The target was a FAS1-like dehydratase domain-containing protein from Shimia. Its site combined a largely hydrophobic helical surface with an exposed β-strand, and the starting design was a 79-residue minibinder.

Target sequence: MGIFDRSTKGQITPSIRITLEPGPLAFFTETIGETNPLYRDRDAARAAGHPDVLAPPTYAVVVGTFADQKAKRAGAPDLLDRINGDLRVLLHGTEEYAYHGLMYATDTLEVENEVMHFTDAKGGKLEIAHIATRISHPKRGLLVEASRRLIHRLG

Starting binder: MDFLEDGSYFVVEIDFNDPGKMRRRPVELDEEAKELLKSLRREGPEILPRLRIPLDDDRYRLVIFYKKDGKIKVDVFYR

Structure prediction before any mutation:
């Protein structure tokens, strides 16, 4: 047994609602150097059949971060607290993102995490929590799914 | 995206206390993140934005996006 609380396998965190506010979204889009009018110009996006400017795919991490911050401000444990994660021993890890639909400015999206399972590696020196993070729209369904690995160094 | 050739990079930093605020700032990346970027440049993948997400007063997530094999991949460093 490592540090993670493996009894949390199969738990899904409460859904947190995040509205994609136009101001922060526009700032992010500009900062990352995105020049495509679909992401920057509401009239261009609407002319192309979209309800508003698109959020860049990478904004999914920002949405997840805002959800974590919102939960913490409300006094709820975030994902790391739930699985007994220890920031002092977390290692570099890779995440993969799958996209099923677009996010737009002014969307109110629902964010949840599922604790999928735990594995061990390197003869028990690494402990891995496998997490799915999902961002969905109440009417358009699942938009983004991240497969995340949180890794503890135990030895 | 504008990268500085001297090893300095701009990141988007999310405000710890105000999630509606983000800022562009130059930061010096740690050695592990620098090695990742060097490897990606040699392989030719498109390097996407980088985020710094404060976790508390002393620690943060450094998030590096890149495109590899037609997929968006993300490396996350805890510092």
């Amino acid at each position: 047994m490592g540090i993670f609380d493996r009894s949390t396998k199969g738990q899904i965190t409460p859904s947190i609602r995040i509205t994609l506010e136009p101001g922060p979204l526009a700032f992010f889009t500009e900062t990352i150097g995105e020049t495509n009018p679909l992401y920057r110009d509401r009239d261009a996006a609407r002319a192309a059949g979209h309800p508003d400017v698109l959020a860049p795919p990478t904004y999914a991490v920002v949405v997840g971060t805002f959800a974590d911050q919102k939960a913490k401000r409300a006094g709820a444990p975030d994902l790391l607290d739930r699985i007994n994660g220890d920031l002092r021993v977390l290692l570099h890890g890779t995440e993969e993102y799958a996209y099923h639909g677009l996010m737009y400015a002014t969307d109110t999206l629902e964010v949840e995490n599922e604790v999928m399972h735990f594995t061990d590696a390197k003869g028990g020196k690494l402990e891995i929590a496998h997490i799915a993070t999902r961002i969905s729209h109440p009417k358009r369904g699942l938009l983004v799914e991240a497969s995340r690995r949180l890794i503890h160094r135990l030895g | 995206m504008d990268f500085l050739e001297d090893g300095s990079y701009f990141v988007v930093e999310i405000d710890f206390n105000d999630p509606g605020k983000m800022r562009r700032r130059p930061v010096e990346l740690d050695e592990e993140a620098k090695e990742l970027l060097k490897s990606l440049r040699r392989e030719g993948p498109e390097i996407l934005p980088r985020l710094r997400i404060p976790l508390d007063d002393d620690r943060y997530r450094l998030v590096i996006f890149y495109k590899k094999d037609g997929k968006i991949k993300v490396d996350v460093f805890y510092r």

All structures and binding outcomes were computational estimates, and none was measured. Each round mutated the parent, the best binder so far, and was judged against it.

In round 1, introducing valine 63 to arginine was predicted to lower binding. Val63, on the binder's fourth strand, had only grazed the target's Val61. The variant could not be placed reliably, so the cause remained uncertain.

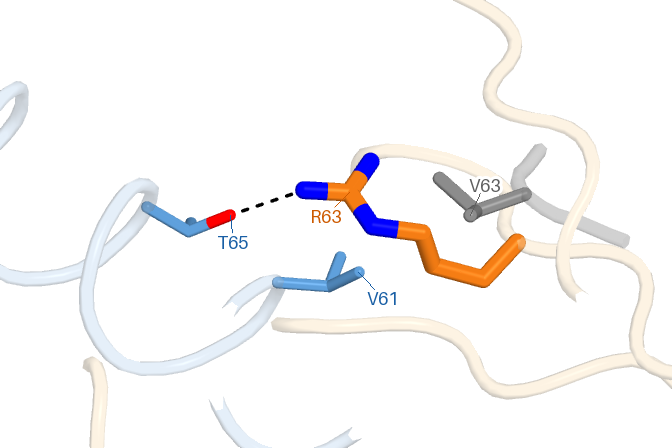
Valine 63 to arginine near target Val61 and Thr65, with the old side chain gray, the new one orange and target residues blue. Only one of the repeated predictions is pictured each time, with dashes for its possible hydrogen bonds; some don't hold up in repeat predictions, and the text doesn't count them.

Round 2 tested leucine 51 to tryptophan with phenylalanine 77 to aspartate, which came out far behind the parent in the calculation. Leu51 had rested on the target's Phe28 and Val61, and Phe77 on its His92. No dependable pose emerged; crowding by tryptophan or loss of the phenyl ring could have been responsible.

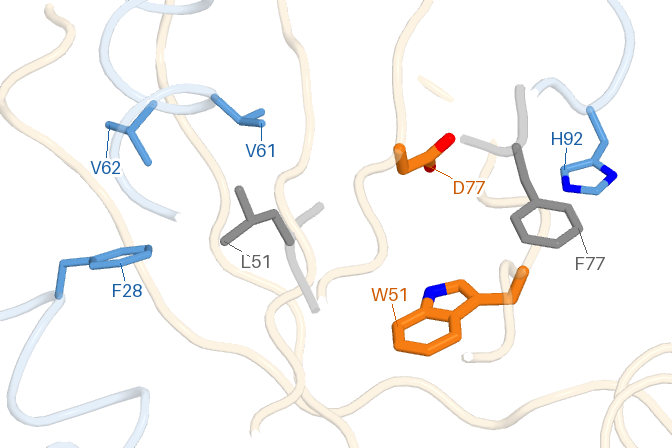
Leucine 51 to tryptophan and phenylalanine 77 to aspartate, laid onto the parent's pose, near target Phe28, Val61, Val62 and His92.

With valine 12 to phenylalanine and leucine 55 to isoleucine, round 3 ended up with worse predicted binding. Val12 had met the target's Thr31, and Leu55 its Leu87. Both replacements stayed hydrophobic, but added bulk or altered branching may have spoiled the fit, which could not be modelled with confidence.

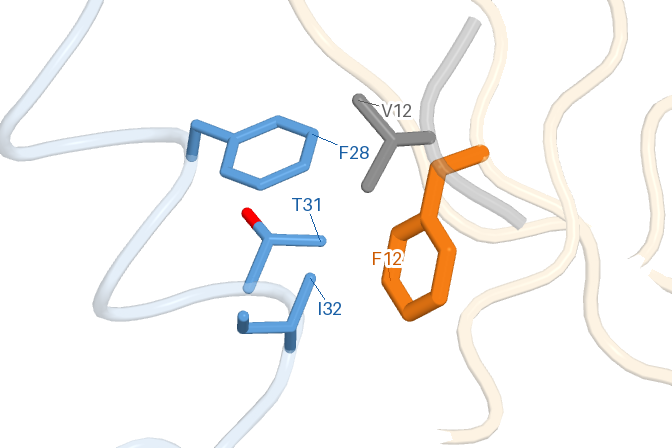
Valine 12 to phenylalanine near target Phe28, Thr31 and Ile32.

In round 4, the computed effect of lysine 73 to leucine with phenylalanine 77 to glutamine was negative. On the binder's fifth strand, these mutations removed the charge that paired with the target's Glu96 and the ring that lay against its His92. Either loss could have mattered, and the pose was unresolved.

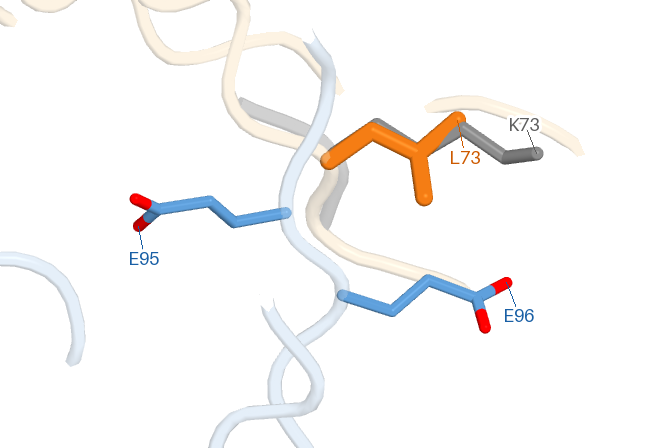
Lysine 73 to leucine near target Glu95 and Glu96.

The round 5 variant, proline 49 to glutamine with leucine 51 to tyrosine, was expected to bind more weakly. Pro49 had contacted the target's Ile32 and Thr58, near where Leu51 lay. Larger, more polar side chains perhaps suited this greasy patch poorly, although no trustworthy structure showed it.

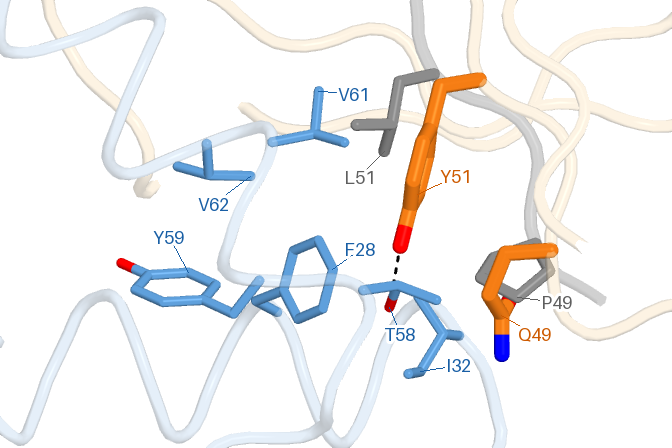
Proline 49 to glutamine and leucine 51 to tyrosine near target Phe28, Ile32, Thr58 and Val61.

Round 6 evaluated phenylalanine 65 to leucine, which hurt predicted binding. The ring had reached from the fourth strand to the target's Thr58 and Val61. Leucine offered less surface and, in this parent, gave no reliable pose.

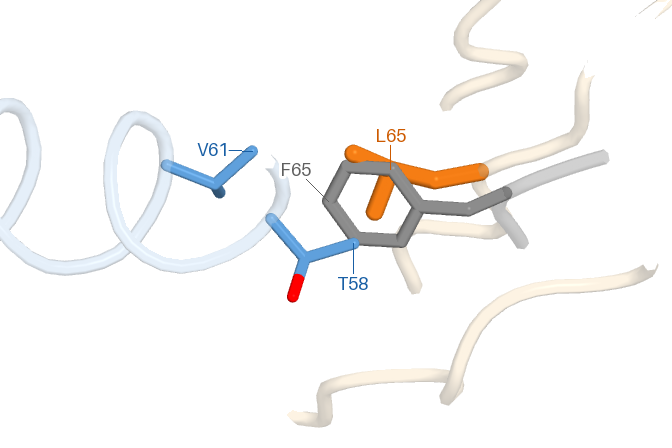
Phenylalanine 65 to leucine near target Thr58 and Val61.

In round 7, introducing phenylalanine 16 to lysine with aspartate 75 to glutamate raised predicted binding, and both were kept. Loop residue 16 only brushed the target's Gln69 before and after. Glu75 preserved the hydrogen bonds to the target's His92 and Thr94, and its longer chain also packed against Thr94. That plausibly helped, but the mutations were not tested apart.

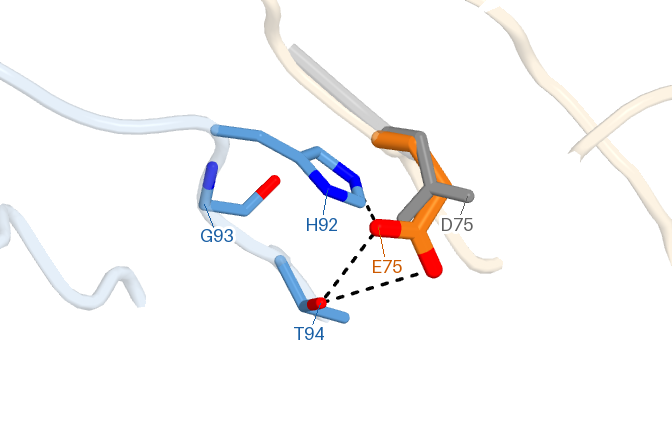
Aspartate 75 to glutamate near target His92, Gly93 and Thr94.

Round 8 tested valine 74 to glutamate with tyrosine 78 to isoleucine, which fell far behind the parent in the prediction. Val74 had formed a backbone hydrogen bond with the target's Glu95 and packed against it and Tyr97, while Tyr78 had covered the target's Leu87 and Leu90. The pose was uncertain, but repulsion from Glu95 and loss of the ring were both possible causes.

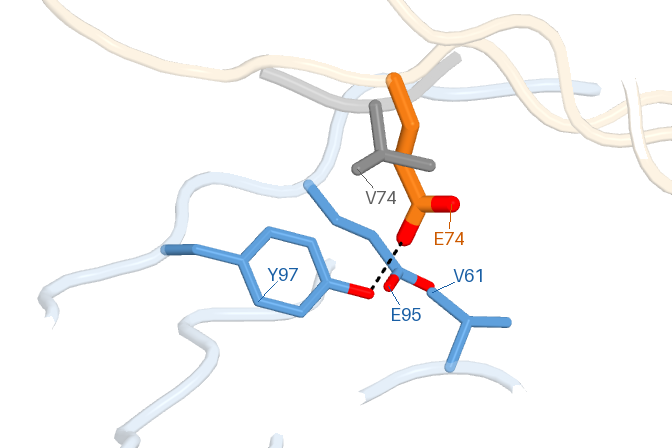
Valine 74 to glutamate near target Val61, Glu95 and Tyr97.

With phenylalanine 65 to leucine and tyrosine 78 to phenylalanine, round 9 gave much worse modelled binding and no credible pose. The first mutation had already been unfavorable alone in an earlier parent, so the cost of removing the Tyr78 hydroxyl could not be isolated.

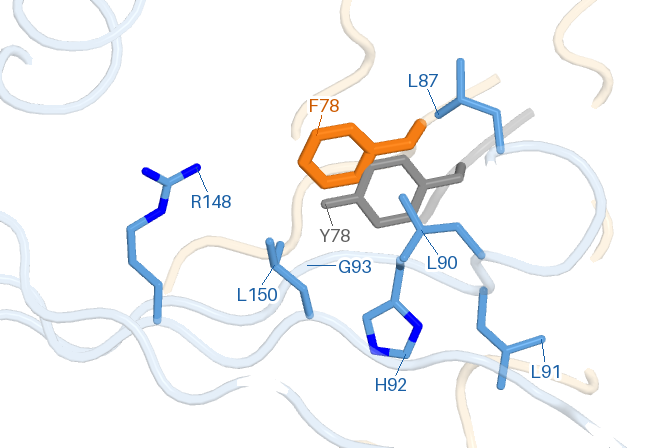
Tyrosine 78 to phenylalanine near target Leu87, Leu90, Leu91 and His92.

In round 10, the computed effect of methionine 22 to phenylalanine was positive, and the variant became the parent. On the second strand, Met22 had touched the target's Pro24, Phe27 and Phe28. The ring kept those contacts and extended to the target's Thr31 and Val62. Fuller packing apparently outweighed the loss of a salt bridge between binder Arg61 and target Glu95.

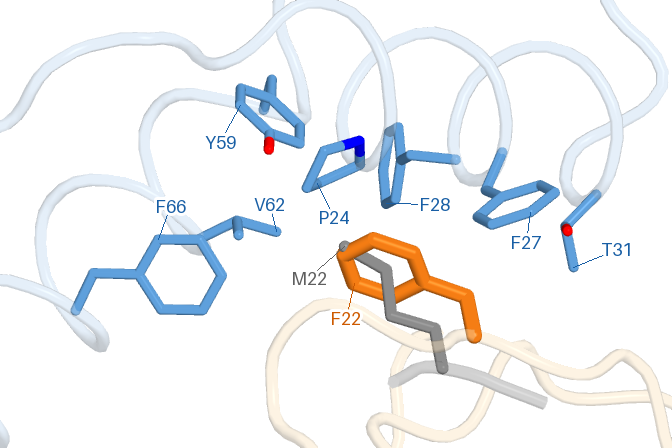
Methionine 22 to phenylalanine near target Pro24, Phe27, Phe28, Thr31 and Val62.

The round 11 variant, arginine 24 to lysine, was predicted to bind more weakly. Either side chain only skimmed the target's Thr31, but the binder's Phe22 lost its contact there. Since the charge was unchanged, arginine's shape may have supported the local packing.

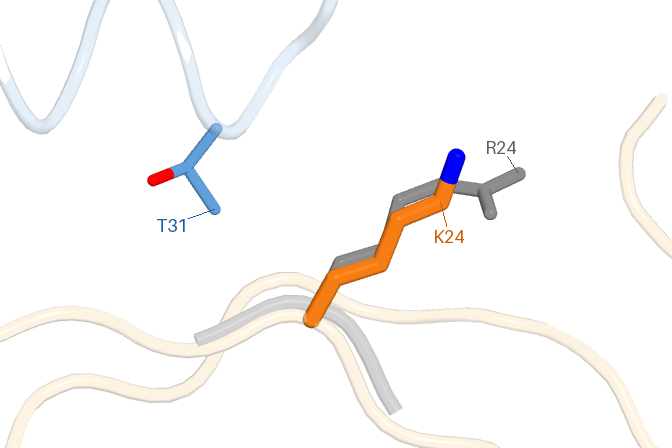
Arginine 24 to lysine near target Thr31.

Round 12 evaluated leucine 62 to valine with valine 74 to alanine, a pair that hurt computed binding. Residue 62 made no lasting target contact in either form. Ala74 kept the backbone bond to the target's Glu95 but no longer packed against it. The binder also shifted, drawing Val12 away from the target's Phe28, Thr31 and Ile32, which may explain the decline.

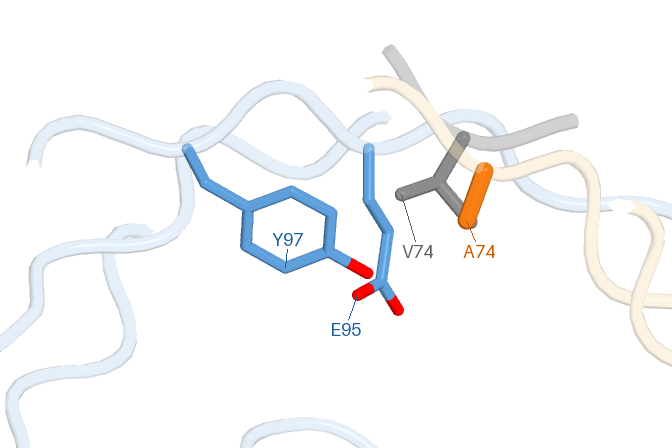
Valine 74 to alanine near target Glu95 and Tyr97.

In round 13, introducing phenylalanine 22 to methionine with aspartate 56 to asparagine sharply lowered predicted binding. Methionine gave up the target's Thr31 and Val62, and Asn56 lost the faint contact that aspartate had made with the target's Lys72. Reduced packing and the missing negative charge could each have contributed.

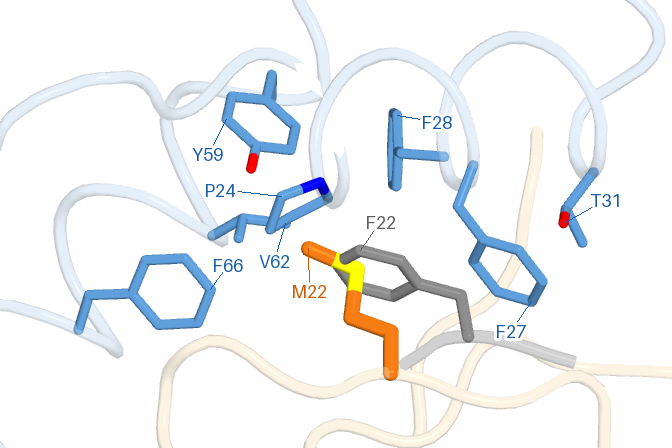
Phenylalanine 22 to methionine near target Pro24, Phe27, Phe28, Thr31 and Val62.

Round 14 tested proline 49 to valine with valine 74 to alanine, which came out ahead in the calculation and were carried forward. Residue 49 exchanged the target's Ile32 for Thr58, and valine generally suits a strand better than proline. Ala74 held its backbone bond but shed its packing, while the binder's Phe65 and Ile72 took up contact with the target's Tyr97. Set beside round 12, this suggested that the effect of Ala74 depended on the accompanying mutation.

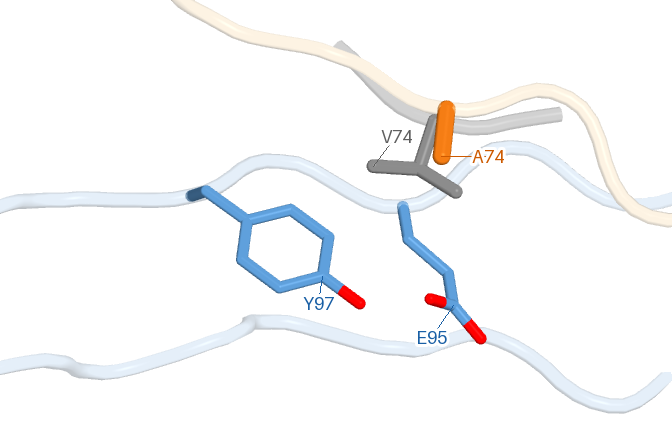
Valine 74 to alanine near target Glu95 and Tyr97.

With alanine 74 to lysine and phenylalanine 77 to aspartate, round 15 ended up with far worse predicted binding and no settled pose. Lysine might have complemented the target's Glu95, but it may have been too long for a position where strands paired. The ring against the target's His92 was also gone again.

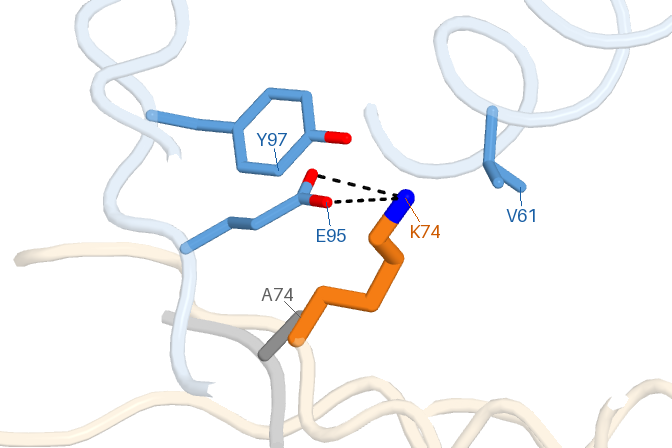
Alanine 74 to lysine near target Val61, Glu95 and Tyr97.

In round 16, the computed effect of phenylalanine 22 to methionine with phenylalanine 65 to leucine was positive, and both were adopted. Met22 gave up only the target's Thr31, and Leu65 retained the target's Thr58, Val61 and Tyr97. The binder's Ile14 gained packing on target Thr65, and its Asp15 a backbone hydrogen bond to target Gln69. Both mutations had appeared in poorer variants, so the smaller side chains perhaps let this particular parent settle differently.

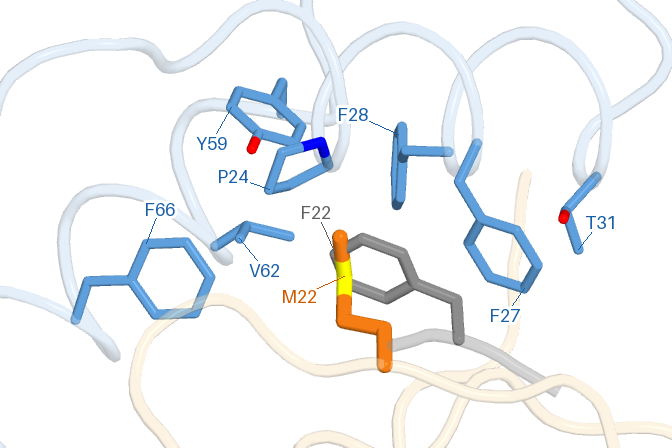
Phenylalanine 22 to methionine near target Pro24, Phe27, Phe28, Thr31 and Val62.

The round 17 variant, proline 45 to tyrosine with valine 63 to arginine, was predicted to bind about as well as the parent and was not kept. Loop residue 45 stayed clear of the target. Arg63 packed against the target's Val61 and formed a salt bridge with its Glu95, but also approached its Arg148. Attraction and repulsion may have cancelled, and the contrast with round 1 again pointed to context.

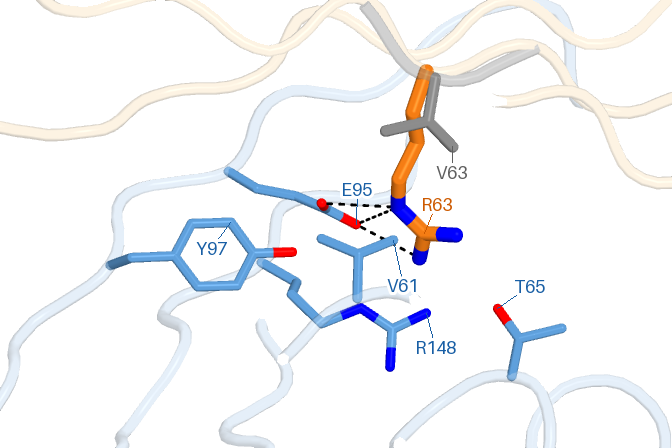
Valine 63 to arginine near target Val61, Glu95, Tyr97 and Arg148.

Round 18 evaluated glutamate 13 to leucine with arginine 24 to lysine, which greatly hurt predicted binding. Residue 13 had no stable target contact either way, and Lys24 still lay against the target's Thr31. The binder's Asp56 lost a salt bridge with target Lys72, and its Ile14 and Glu75 lost some packing, but contacts at the mutated positions did not explain the drop.

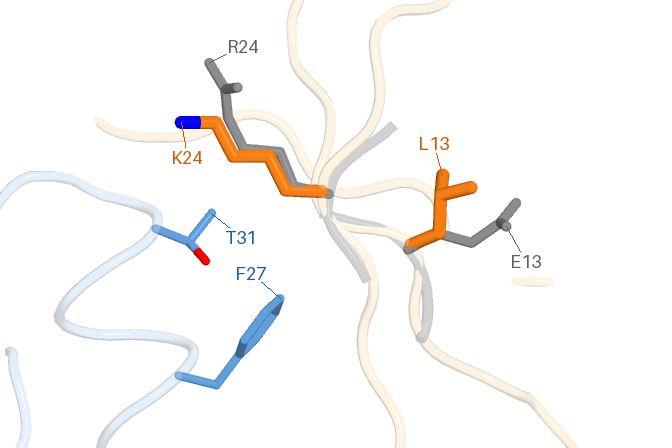
Arginine 24 to lysine and glutamate 13 to leucine near target Phe27 and Thr31.

The best design was that of round 16, with a confidently modelled interface and far better predicted binding than the start. It carried Lys16, Val49, Leu65, Ala74 and Glu75, with position 22 back at methionine.

Final binder: MDFLEDGSYFVVEIDKNDPGKMRRRPVELDEEAKELLKSLRREGPEILVRLRIPLDDDRYRLVILYKKDGKIKAEVFYR

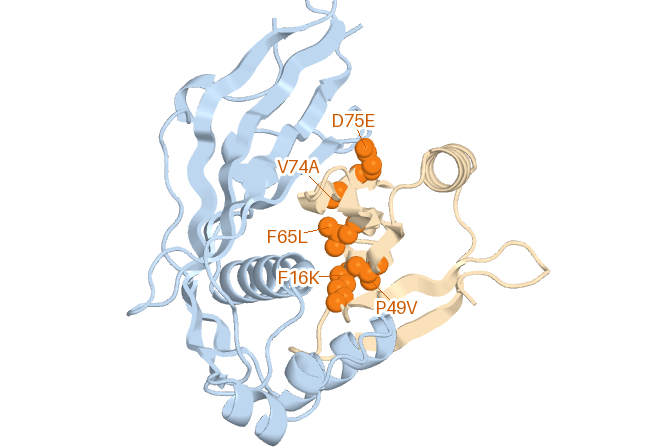
The final complex, with the target pale blue, the binder pale orange and side chains that differ from the start as orange spheres.

The predictions favored a binder that paired a strand with the target and covered the adjoining helices. Binder residues 72, 74 and 76 supplied backbone bonds to target Tyr97, Glu95 and Gly93. Along that strand, the favored pattern was a small uncharged residue at 74, glutamate at 75 and phenylalanine at 77 against target His92, and tyrosine at 78 over target Leu87 and Leu90. The helices were best met by moderately sized hydrophobic residues at binder positions 12, 14, 22, 49, 51 and 65, with the choice at 22 and 65 depending on the rest of the sequence. At the margins, the favored design kept Arg24 beside target Thr31 and Asp56 beside target Lys72.

Lysine at 24 was disfavored even alone. Large aromatics at 12 or 51, charges at 74, polar residues at 77 and replacements for Tyr78 also appeared only in variants predicted to bind worse, though always with a second mutation, which made them cautions rather than firm rules.